Engineer: The starting design is a 65-residue minibinder: GEAVEWGFFFDDLPDGVPFSAKATDAEIARFYAQLARAKNREEKRKILSNYFPDYYFDEEEEEEQ

Its target is a GOLD domain-containing protein from an unclassified Flavihumibacter, possibly just one domain: MKIPVLCAVILAGAASCLKTESLPPAERLYVPITITGVAPIPDAEVGDTVSTNISVQAPNLCYKLEGFDVRSSSLGVNQFEVQAIASVPNPQRADTTCPTGIYAKDSTFKFKVSTGGRYILRYYNNQQLYRADTFEVN

Structure prediction before any mutation:
């Protein structure tokens, strides 16, 4: 009868093969942040830079708004999917105690419209549509 | 996945400076993973230059080598 000693060696080898010891933990984690308000965008002309004010909130004061992730939508031409992105301290790096309180920030989101037509910006919170905003570019 | 037109618009960027790239979901996830490891603004700028080569943060530090 042969006993497969390889099971014990494989377990030890797998642990040794992971090689995670040289990577320090990331300083911050980039995470979605909840959009709580979006100002309407007026109709514009081709070549204009349009802007809107976007409000965000988070449950503690460790959040920092970083920006907006914008992706083309498969739903049609001139349609975009927008998420607000923040960062938080990495709990694996941090001695950080997050102060209690609501993080709230207003930010101006700007982009240039290079083609004419109807634009739709779709803002998402946790893969749920928060608001779709439509404007015309002549 | 398939590549999509994608941009990241920083909260404090100058008005009217658009940028975009084509990226897959995996490439976008890698972008955020790299940003998460950056320790200062200059490391962030290098990462951004790699993903958005047409958007150039030009007050660079190369007056000397």

How does the binder sit?

Analyst: Structures and outcomes here are all computed, with each swap's effect inferred from a predicted interface rather than measured. The binder's first strand pairs with a target strand, Gly7 and Phe9 making backbone hydrogen bonds to target Val70 and Phe68. Its first helix lies alongside, placing Tyr32 against target Tyr30 and Ile85.

Engineer: What happens with Phe8Arg, Asp15Glu and Asp25Glu in the binder?

Analyst: Predicted binding is reduced, so the start remains the incumbent, our best so far. In the first strand, Phe8 covers target Glu66 through Asp69 and Ile85, while arginine only grazes Phe68. Second-strand position 15 loses its salt bridge to target Lys110; helix position 25 keeps its bridge to Arg71. Either loss could matter.

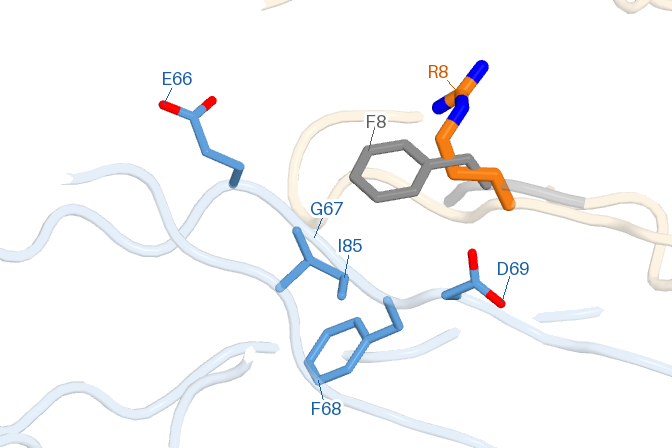
Phe8Arg, with the old side chain gray, the new one orange, and target Glu66, Gly67, Phe68, Asp69 and Ile85 blue. Dashes in these pictures mark polar contacts in a single prediction; the description keeps to bonds found in a majority of the models.

Engineer: And Asp11Glu with Pro14Gly?

Analyst: The modelled interface improves, and this mutant becomes the incumbent. Loop residue 11 keeps its hydrogen bonds to target Glu66 and Ser107 but gives up a salt bridge to Lys105. In the second strand, Gly14 makes a backbone hydrogen bond to target Lys110, where proline had no lasting contact. Removing proline's ring may free the backbone, though neither swap is tested alone.

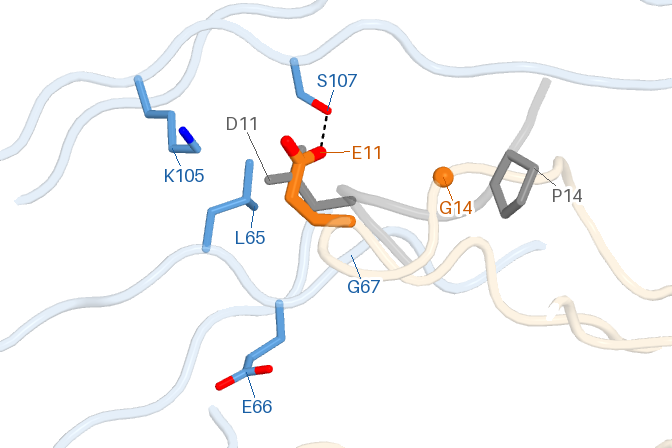
Asp11Glu and Pro14Gly, with target Leu65, Glu66, Lys105 and Ser107.

Engineer: What about Trp6Lys, Phe9Tyr and Gly16Tyr?

Analyst: That mutant comes out far behind in the prediction. It cannot be placed reliably, so there are no new contacts to interpret. In the incumbent, first-strand Trp6 hydrogen-bonds to target Asp69 and rests on Arg71. Lysine might be repelled by that arginine, but this is conjecture.

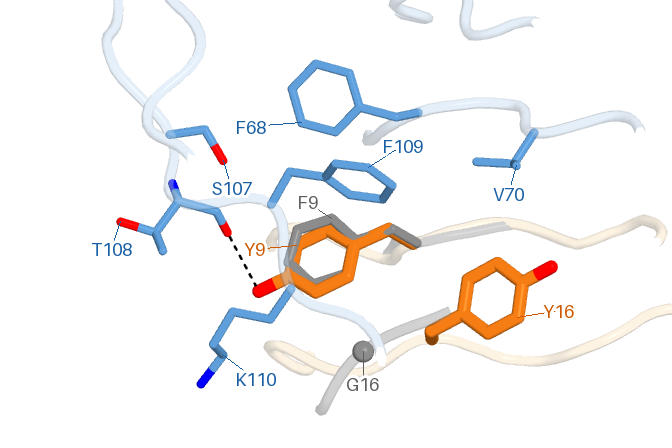
Phe9Tyr and Gly16Tyr, with target Phe68, Val70 and Ser107 through Lys110.

Engineer: How does Val4Ser with Phe9Tyr fare?

Analyst: It is predicted to bind more weakly. Tyr9 keeps phenylalanine's packing and adds a hydrogen bond to the backbone of target Thr108. In the opening loop, however, Ser4 loses valine's contact with target Arg71, and binder Glu5 loses a bond to Ser72. The contacts don't settle which swap is responsible.

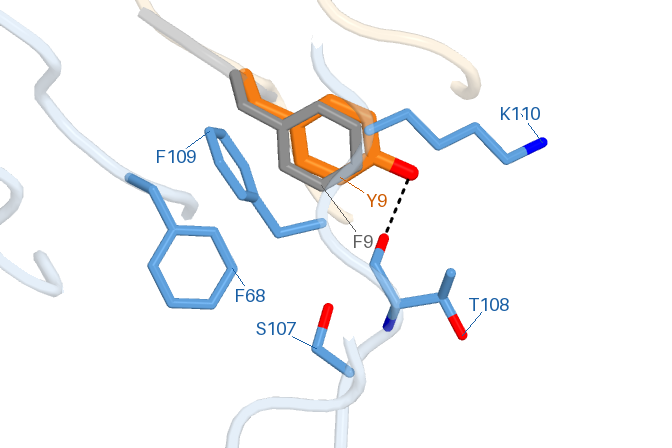
Phe9Tyr, with target Phe68, Thr108, Phe109 and Lys110.

Engineer: What do Gly7Lys and Lys44Val do?

Analyst: The modelled interface deteriorates. Lys7 preserves the strand pairing and reaches target Phe111, but binder Val17 slips off target Val70 and Phe109. In the second helix, Val44 cannot make lysine's salt bridge to target Glu66. Crowding at the strand and the missing charge are both plausible causes.

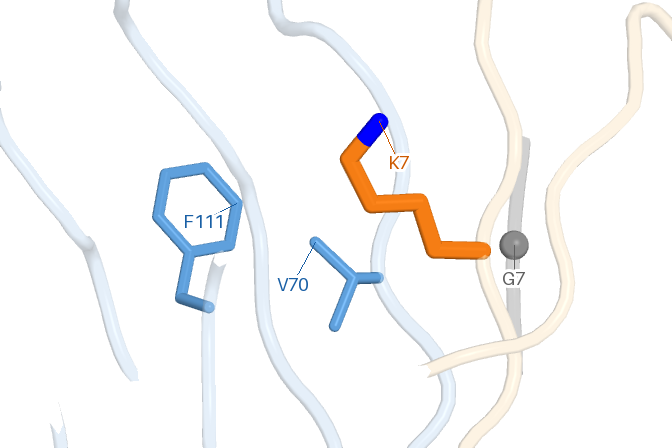
Gly7Lys, with target Val70 and Phe111.

Engineer: And Gly7Ile with Ala36Trp?

Analyst: Predicted binding is sharply reduced. In the first helix, Ala36 makes backbone hydrogen bonds to target Glu27 and Arg28; tryptophan loses them and lies against Leu29 and Tyr30. Ile7 keeps its backbone bond, but binder Val17 again leaves target Val70 and Phe109. Both swapped positions may need small residues to let the chains approach.

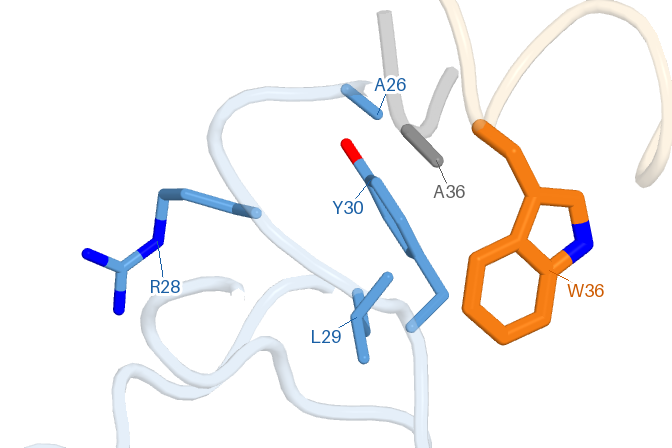
Ala36Trp, with target Ala26, Arg28, Leu29 and Tyr30.

Engineer: What comes of Glu5Arg and Tyr32Asn?

Analyst: The modelled interface deteriorates severely, leaving no dependable binding arrangement. Glu5 holds target Ser72 through its backbone, which arginine could in principle do too. Asparagine, though, lacks the reach and ring that let Tyr32 bond to target Asp69 while covering Tyr30 and Ile85. That makes it the likelier culprit.

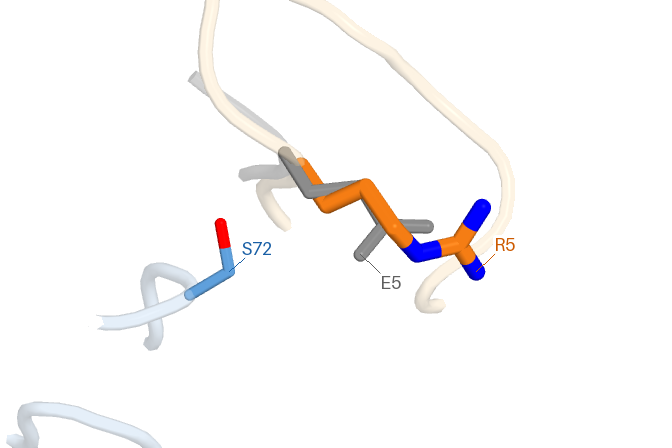
Glu5Arg, with target Ser72.

Engineer: How about Glu11Gln and Val17Ala?

Analyst: This mutant comes out behind in the prediction. Gln11 retains the backbone bond to target Glu66 but drops the bond to Ser107. In the second strand, Val17 touches target Val70, Phe109 and Phe111 and pairs with the Lys110 backbone. Alanine sustains none of that, perhaps being too short for this hydrophobic patch.

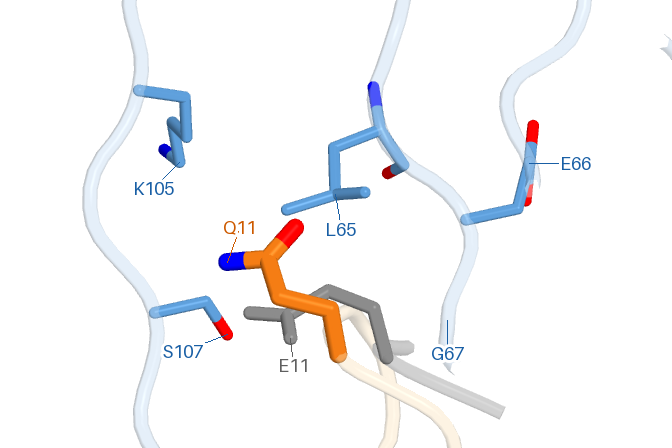
Glu11Gln, with target Leu65, Glu66, Lys105 and Ser107.

Engineer: What about Phe8Leu, Ala36Arg and Lys39Tyr?

Analyst: The mutant is predicted to bind far more weakly, and its placement is uncertain. It replaces Phe8's broad ring, the small Ala36 beside the target backbone, and loop residue Lys39, which touches target Glu27. Lost aromatic surface and added bulk would fit the earlier mutants, but the effects can't be separated.

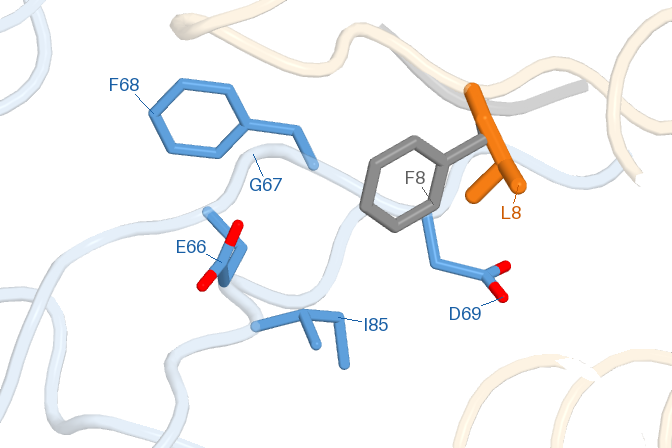
Phe8Leu, with target Glu66 through Asp69 and Ile85.

Engineer: And Phe9Ile with Gly16Asn?

Analyst: Predicted binding is reduced. Phe9 lies against target Phe68, Thr108, Phe109 and Lys110; isoleucine keeps the backbone pairing but packs only against Phe109, suggesting that a ring fills this site better. In the second strand, Asn16 loses glycine's faint contact with target Lys110.

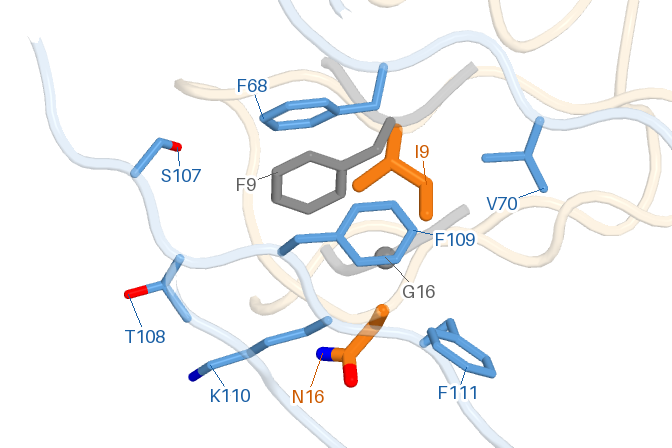
Phe9Ile and Gly16Asn, with target Phe68, Val70 and Ser107 through Phe111.

Engineer: What happens with Glu11Asp and Tyr32Lys?

Analyst: That pair comes out well behind in the prediction. Asp11 recovers its starting contacts, including the salt bridge to target Lys105. Lys32 bridges to target Asp69, but leaves Ile85 and sits near the positive Arg71, while binder Val17 loses its packing. The new charge pairs apparently cannot make up for those costs.

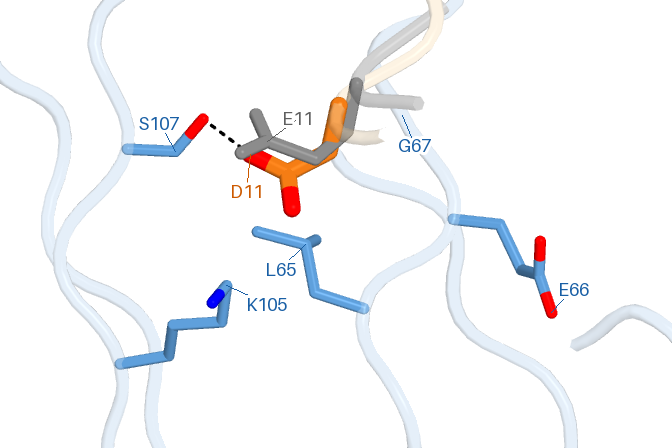
Glu11Asp, with target Leu65, Glu66, Lys105 and Ser107.

Engineer: How do Trp6Ile and Phe9Trp fare?

Analyst: The modelled interface deteriorates greatly. Ile6 has no side-chain donor for the hydrogen bond to target Asp69 and only brushes Arg71. Trp9 keeps most of phenylalanine's contacts but loses target Lys110, and binder Val17 comes off its patch. Position 6 may now be too small, position 9 too large, or both.

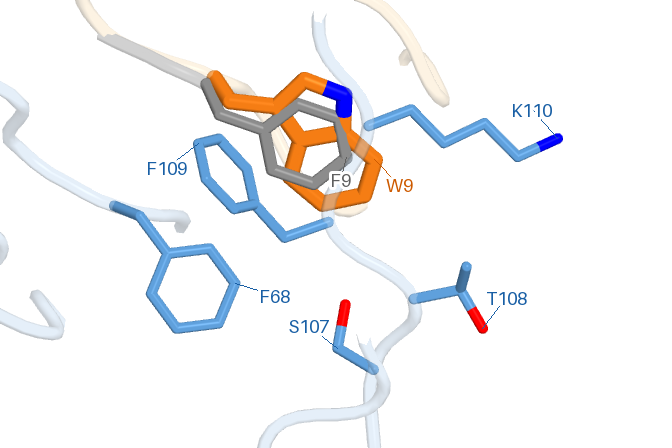
Phe9Trp, with target Phe68, Thr108, Phe109 and Lys110.

Engineer: And Val4Ser with Gly16Tyr?

Analyst: This mutant is predicted to bind more tightly and becomes the incumbent. Where Gly16 hardly reached target Lys110, tyrosine lies against Lys110, Phe111 and Lys112; lysine's long carbon chain is a good surface for a ring. Ser4 again gives up target Arg71, so Tyr16 is the likelier contributor, though it isn't isolated.

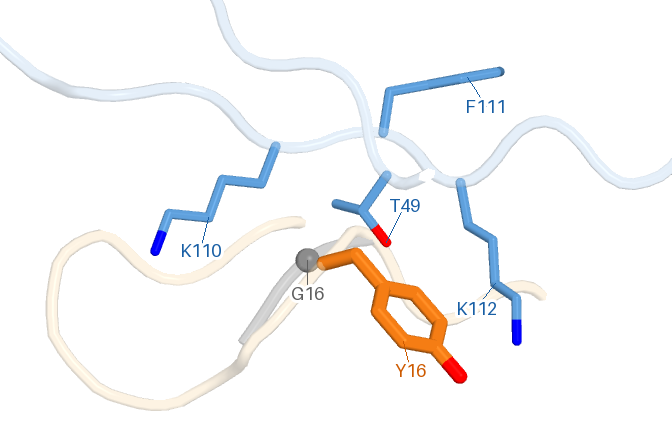
Gly16Tyr, with target Thr49, Lys110, Phe111 and Lys112.

Engineer: What about Phe9Tyr, Ala36Gly and Lys44Arg?

Analyst: Predicted binding is improved, and all three swaps join the incumbent. Tyr9 again adds its hydrogen bond to target Thr108, and Gly36 preserves the backbone bonds to Glu27 and Arg28. Arg44 keeps the salt bridge to target Glu66 without lysine's close approach to the like-charged Lys64. Since Tyr9 also appears in losing mutants, its extra bond is no guarantee, and the credit belongs to the combination.

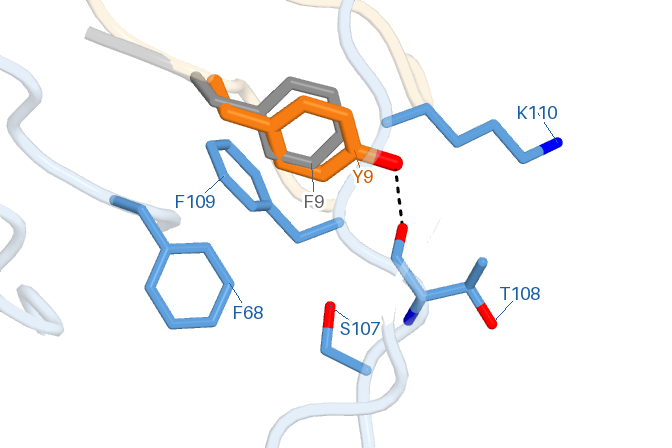
Phe9Tyr, with target Phe68 and Ser107 through Lys110.

Engineer: What do Glu5Ala and Glu43Gln do?

Analyst: Predicted binding is essentially unchanged, and the incumbent stays. Ala5 makes the same backbone bonds to target Ser72, suggesting the glutamate side chain is dispensable. Second-helix position 43 has no persistent target contact either way.

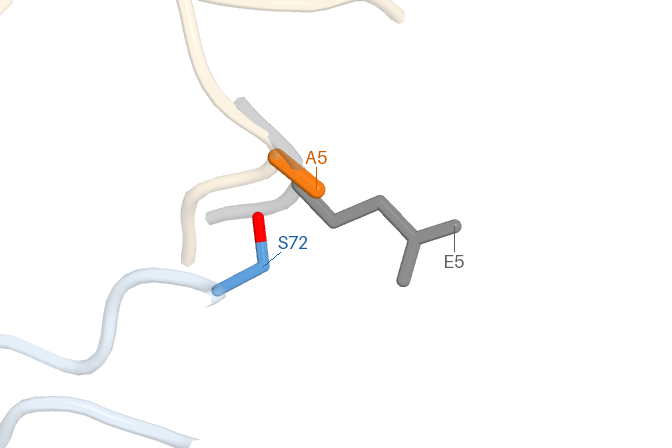
Glu5Ala, with target Ser72.

Engineer: And Ala3Leu with Glu5Ala?

Analyst: The mutant comes out behind in the prediction. Loop position 3, previously free of the target, now touches its Val70, Phe80 and Phe111, and the binder's tip gains hydrogen bonds, while Ala5 loses one to target Ser72. Glu5Ala looked harmless before, which points toward Leu3, but the contacts don't readily explain the decline.

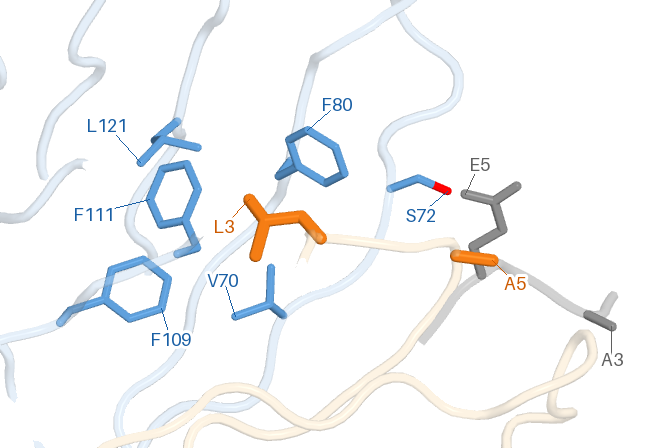
Ala3Leu and Glu5Ala, with the old binder laid onto the new pose, and target Val70, Ser72, Phe80 and Phe111.

Engineer: Which design is best overall?

Analyst: The incumbent, with this sequence: GEASEWGFYFEDLGDYVPFSAKATDAEIARFYAQLGRAKNREERRKILSNYFPDYYFDEEEEEEQ

It carries Val4Ser, Phe9Tyr, Asp11Glu, Pro14Gly, Gly16Tyr, Ala36Gly and Lys44Arg. It comes out far ahead of the start in the prediction, with a confidently modelled interface.

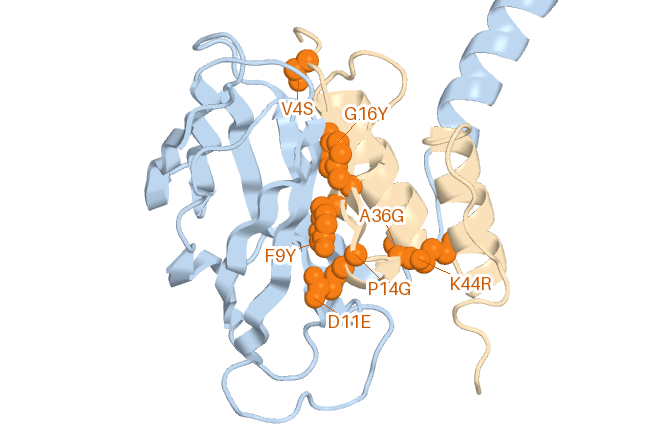
The whole final complex, with the target pale blue, the binder pale orange and side chains that differ from the start as orange spheres.

Engineer: So what does this target want from a binder?

Analyst: The predictions favor backbone pairing from binder positions 5, 7, 9 and 11 to target Ser72, Val70, Phe68 and Glu66, flanked by aromatic rings. Trp6 rests on target Arg71, Phe8 spans Glu66 through Asp69, and tyrosine or phenylalanine at 9 meets Phe68 and Phe109. From the helix, Tyr32 covers target Tyr30 and Ile85 and bonds to Asp69. Tyr16 adds packing, though its partners vary: in the final model it touches target Val70.

They also favor acidic residues at binder 11 and 25, facing target Ser107 and Arg71, and a positive one at 44, facing Glu66. Glycine suits binder 7 and 14, and glycine or alanine suits 36. They argue against adding bulk at 7 or 36, removing the rings at 6, 8, 9 or 32, enlarging 9 to tryptophan, or shortening Val17. Every mutant combines swaps, so each of these preferences remains an inference.